Redesigning a Minibinder Against a DUF1902 Domain, Edit by Edit

The target is the DUF1902 domain-containing protein from unclassified Candidatus Omnitrophota.

Target sequence: MGDKGGFMKIGGKSVTIFKMKNRKGYAAICDDHLTEGITQNQAIDRMEKAVNRTMKKLLRQKKN

Starting binder sequence: SEEEEFDIDVSSEDSVEVLIQFAEHLKERAKELRKKAKGKNDELIELLDRLEKIAPKLEKIAEMAEKGEKYDKEEFREYASALIIFPDVLLAAQ

This is the structural model for those sequences.
């Protein structure tokens, strides 16, 4: 249950989270998205939103 | 309506410094994986060697971008794309 954090999947794709050295906060990378946050949770939350936006765009394109 | 404020395309100039730190992060993980794979998993060793070749190329591009010099954006995209899928490739090779 408890772990070091940082490893997870969003939409079936791995998410890499790491602390940045030359500026405050954390970066998250998943697919072609990059998000940042002051906390790991904030970076993850922003990543989930980014992935969801891309999924919505792809569904619209298929419908057209 | 939140459109794009906190979502950066990895192919943009703004992502270069973060991608370099991502590469450094992966290389630190690679040290542990290399120890486990040495003499046992040649495919994984080859993949880790490939990772080490990508990082210097991104550092070169970052230097050009910092100076305001032009760099090949298509070449950057290729390196960035290879790097961002690397965690999945490493997991599959284990």
């Amino acid at each position: 249950m408890g772990d070091k954090g940082g490893f997870m999947k969003i939409g079936g794709k791995s998410v890499t989270i790491f602390k940045m050295k030359n500026r405050k906060g954390y970066a998250a990378i998943c697919d072609d998205h990059l998000t940042e946050g002051i906390t790991q949770n904030q970076a993850i939350d922003r990543m989930e939103k980014a992935v969801n936006r891309t999924m919505k765009k792809l569904l619209r394109q298929k419908k057209n | 309506s939140e459109e794009e404020e906190f979502d950066i395309d990895v192919s943009s100039e703004d992502s270069v410094e973060v991608l370099i730190q991502f590469a450094e992060h992966l290389k630190e993980r690679a040290k542990e994986l290399r120890k486990k794979a040495k003499g046992k998993n040649d495919e994984l060793i080859e993949l880790l060697d490939r990772l080490e070749k990508i990082a210097p190329k991104l550092e070169k591009i970052a230097e050009m971008a910092e100076k305001g010099e032009k760099y090949d954006k298509e070449e950057f995209r290729e390196y960035a794309s290879a790097l961002i899928i690397f965690p999945d490739v490493l997991l599959a090779a284990q």

Every structure and every effect on binding described here was computed, by modelling the complex and scoring its interface; nothing was measured.

What happens when the binder's first strand and last helix are edited together, as D9L + I84N? This variant is predicted to bind less well than the starting design, which remains the running best. Asp9 sits close to the like-charged Asp32 of the target, and Ile84 rests on the target's Ile29 and Asp31. The variant's own pose is too uncertain to read new contacts from. Putting polar Asn where Ile met Ile29 may be part of the cost.

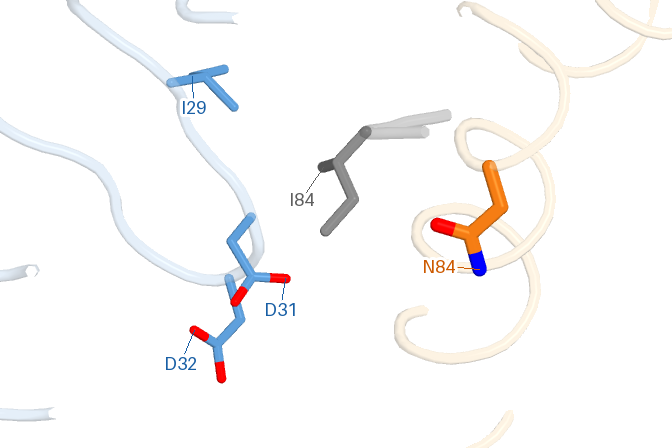
I84N, with the old side chain in gray, the new one in orange and the target's Ile29, Asp31 and Asp32 in blue, the variant laid onto the earlier design's pose. These views use one predicted model apiece and draw its polar contacts as dashes; some don't hold up in repeat predictions, and the text doesn't count them.

Can the two ends of the interface take F6L + D88P? Predicted binding is reduced, and the running best stands. Phe6, in the first helix, lies against the target's Arg46, while Asp88, in the last helix, hydrogen-bonds to Ser14. The model does not settle on a pose for the variant, but proline has no side chain group that could replace the bond to Ser14, a likely contributor.

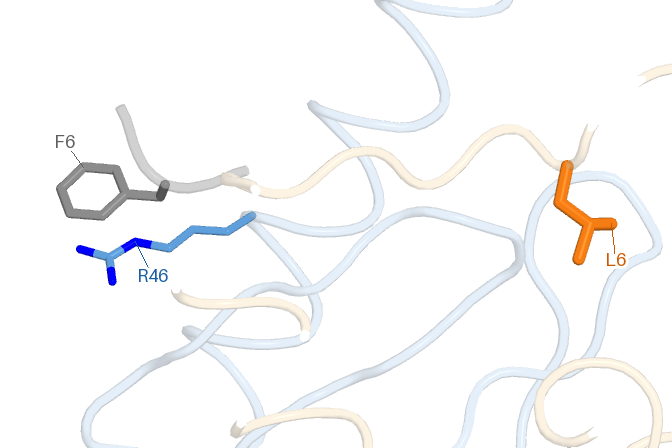
F6L beside the target's Arg46, the variant laid onto the earlier design's pose.

Would more greasy surface help, through Q21L + I84V? The variant underperforms the running best in silico and is set aside. Gln21, in the second helix, packs on the target's Met20 and Lys21 and hydrogen-bonds to Asn22 and to the backbone of Lys21. Leucine cannot make those hydrogen bonds, which probably hurts at this polar loop. The placement is again too unsure to show what Leu21 or Val84 does instead.

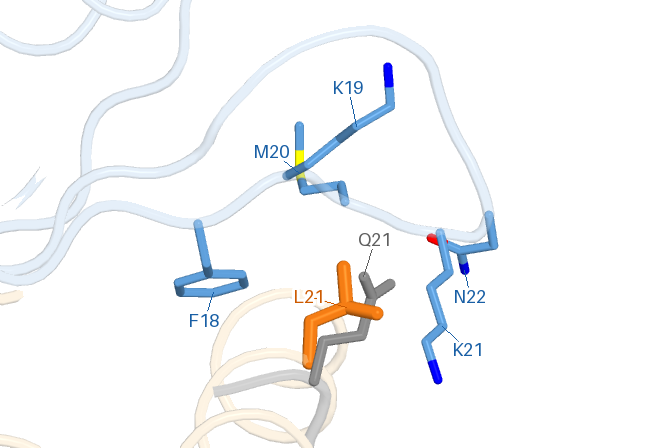
Q21L near the target's Phe18, Lys19, Met20, Lys21 and Asn22, the variant laid onto the earlier design's pose.

How much do two acidic residues matter, judged by D7A + E24L? Affinity is expected to fall, so the running best is kept. Asp7, on the first strand, forms a salt bridge with the target's Arg53 and a hydrogen bond with His33; Glu24, in the second helix, forms a salt bridge with Lys21. Neither replacement carries a charge, so both salt bridges must go, a plausible reason for the drop. The variant has no trustworthy pose, and the two losses cannot be separated.

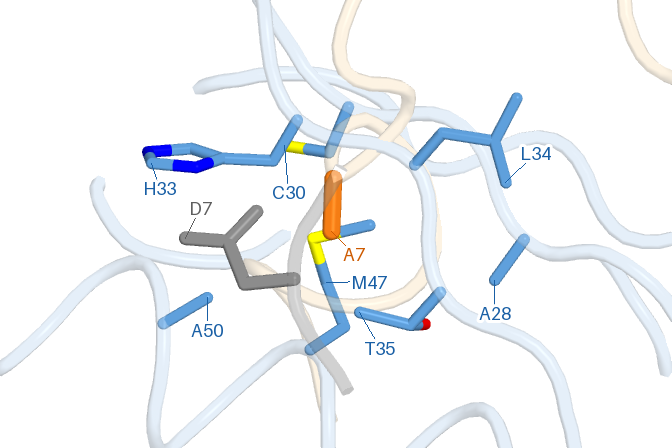
D7A near the target's Ala28, Cys30, His33, Leu34, Thr35, Met47 and Ala50, the variant laid onto the earlier design's pose.

What if the acid on that strand is lengthened and its neighbor made polar, as D7E + I8H? Predicted binding is improved by a wide margin, and this variant becomes the running best. Glu7 keeps the salt bridge to the target's Arg53 and packs on Thr35 and Ala50, giving up Asp7's contacts with His33. His8 keeps the backbone pairing with Leu34 that Ile8 had, and Phe6 gains a backbone pairing with Glu36. Glu7's longer side chain may suit this spot, but the contacts do not fully explain so large a gain.

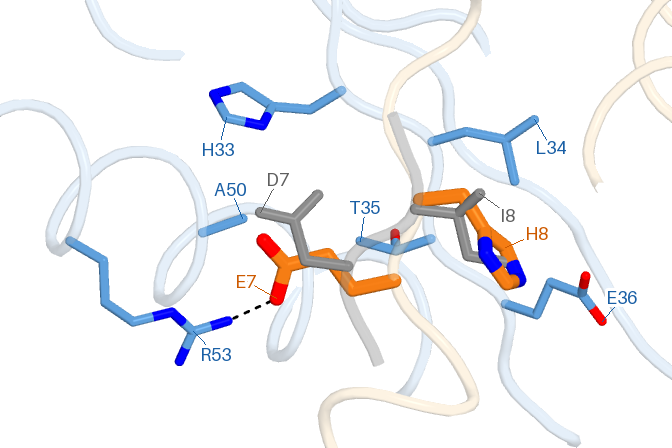
D7E and I8H with the target's His33, Leu34, Thr35, Glu36, Ala50 and Arg53.

Next, can the second helix be tuned with V18I + Q21E? The variant outperforms the running best in silico and takes its place. Val18 touched only the target's Leu34; the larger Ile18 reaches Met20, Arg23, Leu34 and Glu36. Glu21 packs on Met20, Lys21 and Asn22 and hydrogen-bonds to the backbone of both Lys21 and Asn22, where Gln21 bonded only to that of Lys21. His8 also gains a hydrogen bond to Glu36. A negative charge beside Lys21 is probably favorable, though the two edits share the credit.

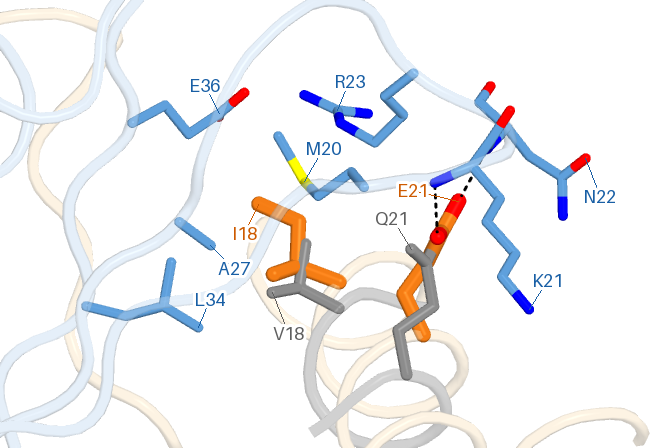
Q21E and V18I with the target's Met20, Lys21, Asn22, Arg23, Ala27, Leu34 and Glu36.

Does the far end of the last helix matter, as probed by E4Q + L91A? This variant is expected to reduce affinity and is not carried forward. Residue 4 has no steady target contact before or after. Leu91 packs on the target's Phe7, and Ala91 does not reach it. Losing that hydrophobic contact is the likeliest cause, even though Glu21 and Ile84 pick up contacts with Phe18 and Ile29.

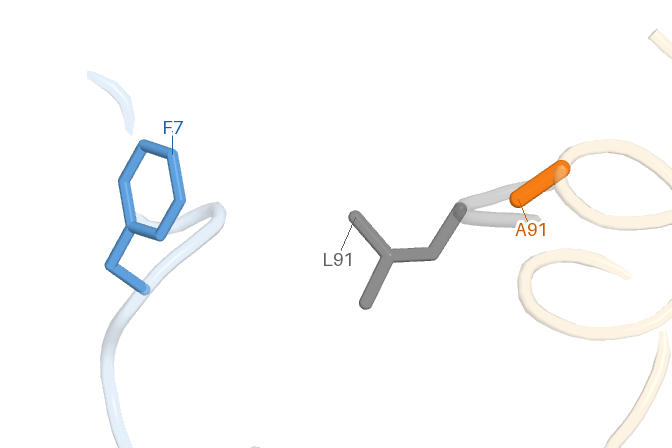
L91A beside the target's Phe7.

What does a positive charge do in the middle of the second helix, with F22K + R29Q? Predicted binding is sharply reduced, and the running best holds. Phe22 packs on the target's Thr16, Phe18 and Ile29; Lys22 touches nothing steadily, and the whole binder settles in a different pose. Residue 29 makes no steady contact in either version. A charged side chain is a poor match for Phe18 and Ile29, which plausibly explains much of the loss.

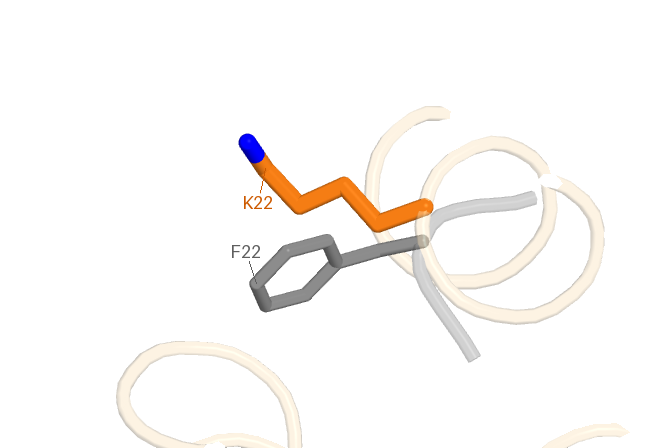
F22K, with the old binder laid onto the new pose and no target residue close enough to be drawn.

Can Phe6 become acidic while residue 21 loses its side chain, in F6E + E21G? The variant does far worse in silico and is dropped. Phe6 packs on the target's Glu36 and Arg46, and Glu21 holds the loop at Met20, Lys21 and Asn22. No reliable pose emerges for the variant. Glycine has no side chain with which to hold that loop, a probable part of the damage, but the share due to each edit is unknown.

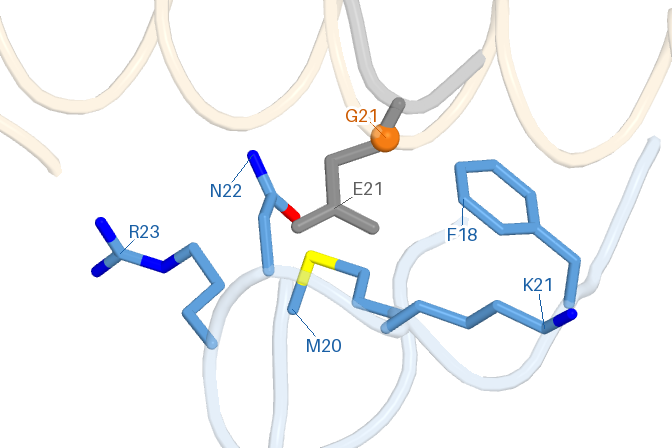
E21G near the target's Phe18, Met20, Lys21, Asn22 and Arg23.

Is the Phe6 side chain needed at all, or will F6G + I84S do? Predicted binding is reduced, so the running best is unchanged. Gly6 keeps the backbone pairing with the target's Glu36 but loses the packing on Glu36 and Arg46. Residue 84 only grazes the target in both versions. New contacts appear elsewhere, including Leu19 on Leu34, yet they do not make up the difference; the missing aromatic surface is a reasonable suspect.

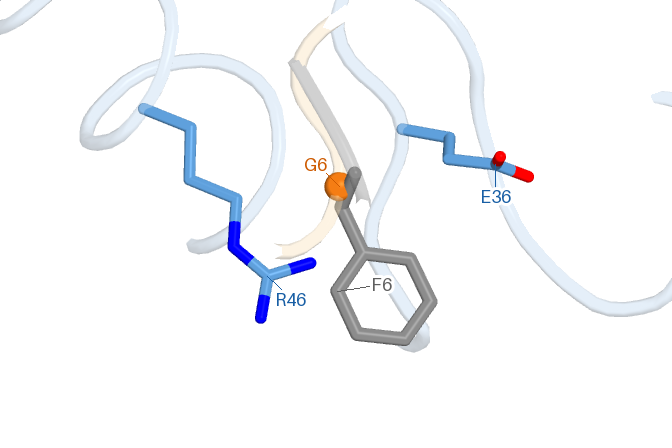
F6G beside the target's Glu36 and Arg46.

How does the loop after the first strand respond to V10N + L91M? Affinity is expected to fall steeply, and the variant is discarded. Val10 pairs through its backbone with the target's Asp32 and packs on Asp32 and Leu34; Asn10 makes no steady contact. Met91 also loses Phe7, and Glu7 loses its salt bridge to Arg53. Polar Asn may be a poor substitute for Val beside Leu34, but with so much changing, neither edit can be singled out.

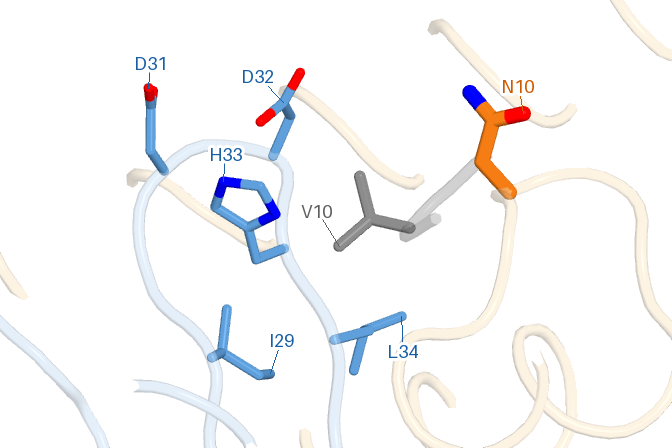
V10N with the target's Ile29, Asp31, Asp32, His33 and Leu34.

Does residue 7 need its charge, as tested by E7N + R29Y? The variant underperforms the running best in silico and goes no further. Asn7 still packs on the target's Thr35 but has no charge with which to keep the salt bridge to Arg53. Tyr29, like Arg29, finds no steady contact. The lost salt bridge is therefore the likelier cause.

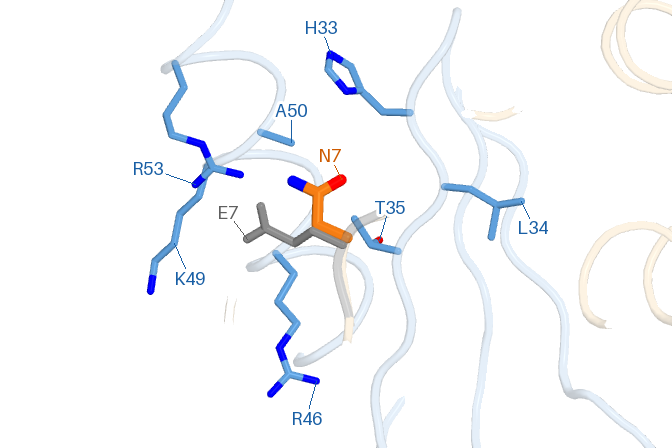
E7N with the target's His33, Leu34, Thr35, Arg46, Lys49, Ala50 and Arg53.

And does residue 21 need its charge, in E21Q + R29E? Predicted binding is reduced, leaving the running best in place. Gln21 keeps the hydrogen bond to the backbone of the target's Lys21 but loses the one to Asn22's backbone, and packs only on Asn22. Residue 29 stays out of contact, while Leu91 loses Phe7. Removing a negative charge near Lys21 probably contributes.

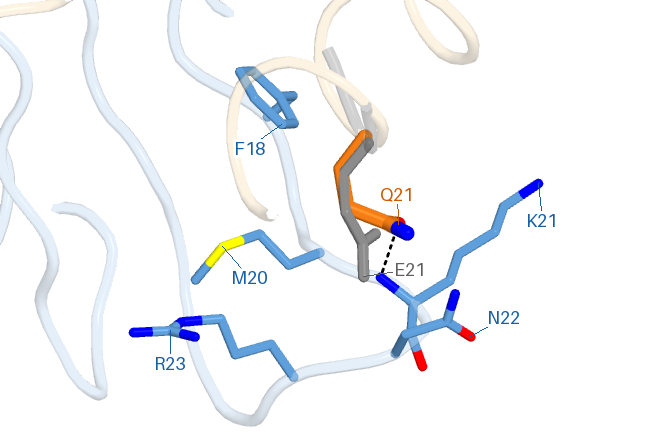
E21Q with the target's Phe18, Met20, Lys21, Asn22 and Arg23.

What about two positions that seem to face away from the target, E4A + R29K? Predicted binding is essentially unchanged, and the running best is retained. Neither residue has a steady target contact before or after, which fits the flat result.

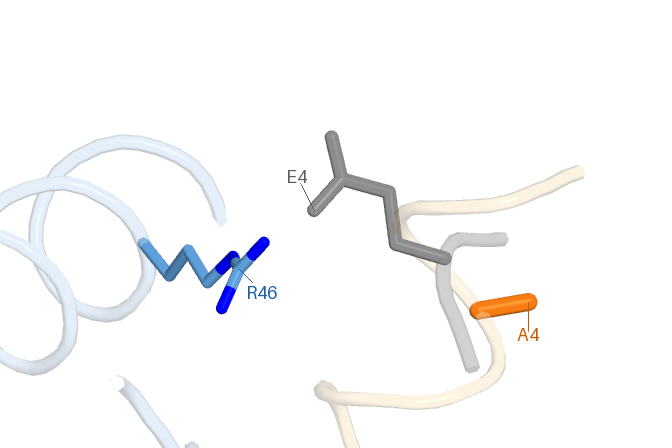
E4A, with the target's Arg46 drawn.

Could another aromatic serve the second helix, through H25F + R29H? This variant is predicted to enhance affinity and becomes the running best. His25 packed only on the target's Phe18; Phe25 also covers Lys4 and Gly5. His29 just grazes Lys4. Leu19 gains Leu34 and Pro87 gains Ser14, while His8 stops packing on Leu34. The greater hydrophobicity of Phe against Phe18 is a likely help.

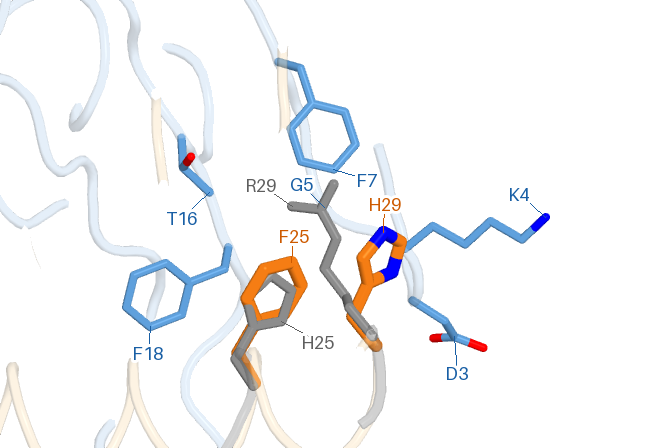
H25F and R29H with the target's Asp3, Lys4, Gly5, Phe7, Thr16 and Phe18.

If glycine returns at position 6 with a proline in the last helix, F6G + I84P, what follows? Predicted binding is greatly reduced, and the running best stays. The pose shifts: Gly6 loses even its backbone pairing with the target's Glu36, and Glu7 loses its salt bridge to Arg53 along with its packing on Thr35 and Ala50. Proline tends to disrupt helices, which may contribute, but the edits cannot be untangled.

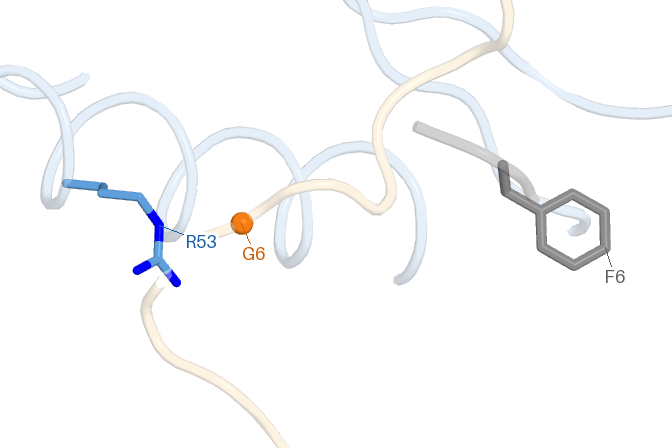
F6G, with the old binder laid onto the new pose and the target's Arg53 drawn.

Is a bigger hydrophobic side chain welcome in the loop, with V10L + I84P? The variant falls far behind the running best in silico and is rejected. Leu10 still packs on the target's Asp32 and Leu34 but loses the backbone pairing with Asp32, and Phe6 loses its own with Glu36. Pro84 packs on Cys30 and Asp31. The extra bulk of Leu may fit poorly, though proline in the helix is an equally open explanation.

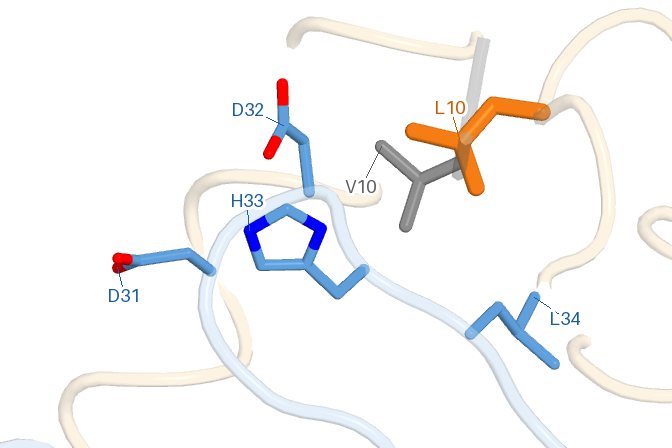
V10L with the target's Asp31, Asp32, His33 and Leu34.

Can the last helix trade one proline for another, as I84P + P87N? Affinity is expected to drop heavily, so nothing is carried forward. Asn87 gains hydrogen bonds to the target's Thr16 and to the backbone of Ser14 and Ile29, but no longer packs on Val15, Thr16 or Ile29. Pro84 does pack on Ile29 and Asp31. Added contacts evidently do not rescue the prediction; moving a proline within the helix may disturb its shape.

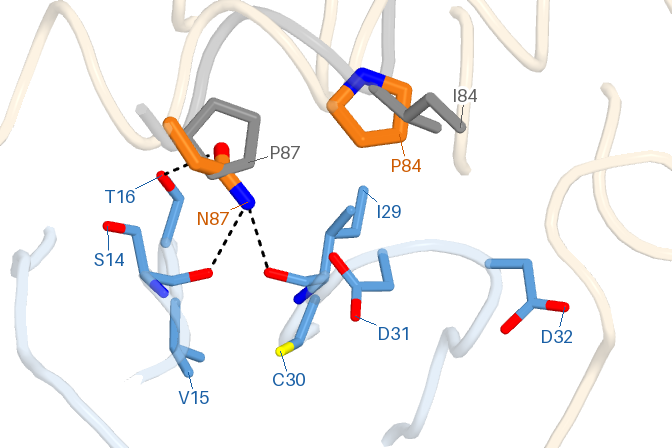
P87N and I84P with the target's Ser14, Val15, Thr16, Ile29, Cys30, Asp31 and Asp32.

Finally, do charge changes at the rim of the second helix count, in E17K + E28Q? Predicted binding is unchanged, and the running best is kept. Residue 17 grazes the target's Arg23 and residue 28 grazes Lys21, before and after alike. Contacts this light probably leave little to gain or lose.

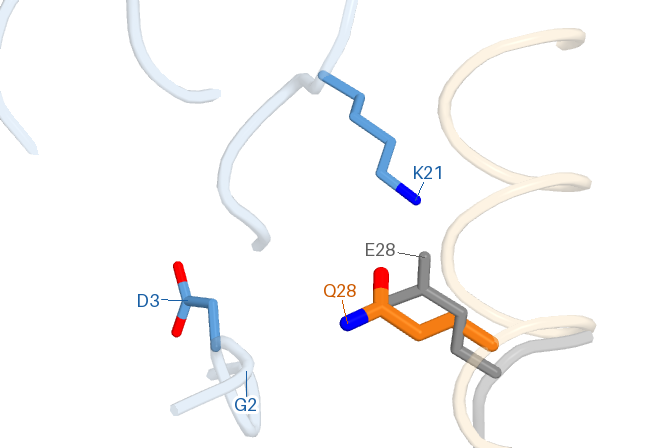
E28Q with the target's Gly2, Asp3 and Lys21.

The overall best is therefore the H25F + R29H variant, which also carries D7E, I8H, V18I and Q21E. It is predicted to bind far better than the starting design.

Final binder sequence: SEEEEFEHDVSSEDSVEILIEFAEFLKEHAKELRKKAKGKNDELIELLDRLEKIAPKLEKIAEMAEKGEKYDKEEFREYASALIIFPDVLLAAQ

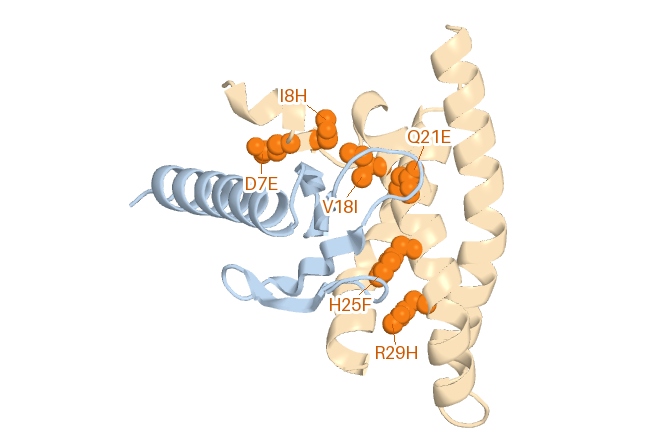
The whole final complex, with the target in pale blue, the binder in pale orange and the side chains that differ from the start as orange spheres.

What does this target want from a binder? The predictions favor a hydrophobic core flanked by well-placed acids. In the second helix, position 22 calls for an aromatic such as Phe against the target's Phe18 and Ile29, and lysine there should be avoided. Phe25 extends that patch, and Ile18 suits the surface around Leu34. At position 21, Glu fits the loop at Lys21 and Asn22; Gln, Leu and Gly all appear in weaker variants, though always beside another edit.

On the first strand, position 7 should stay acidic to face Arg53, with Glu in the best design and neither Ala nor Asn looking adequate. His8 arrived with Glu7, so its own worth is unproven. Phe6 and Val10 are best kept: every replacement tried there came out behind, but never alone. In the last helix, Leu91 appears useful against Phe7. Ile84 touches little, yet every variant that changes it scores worse, and those with proline there do worst; partner edits leave the reason open. Positions 4, 17, 28 and 29 look tolerant, and are better places to adjust other properties than to seek affinity.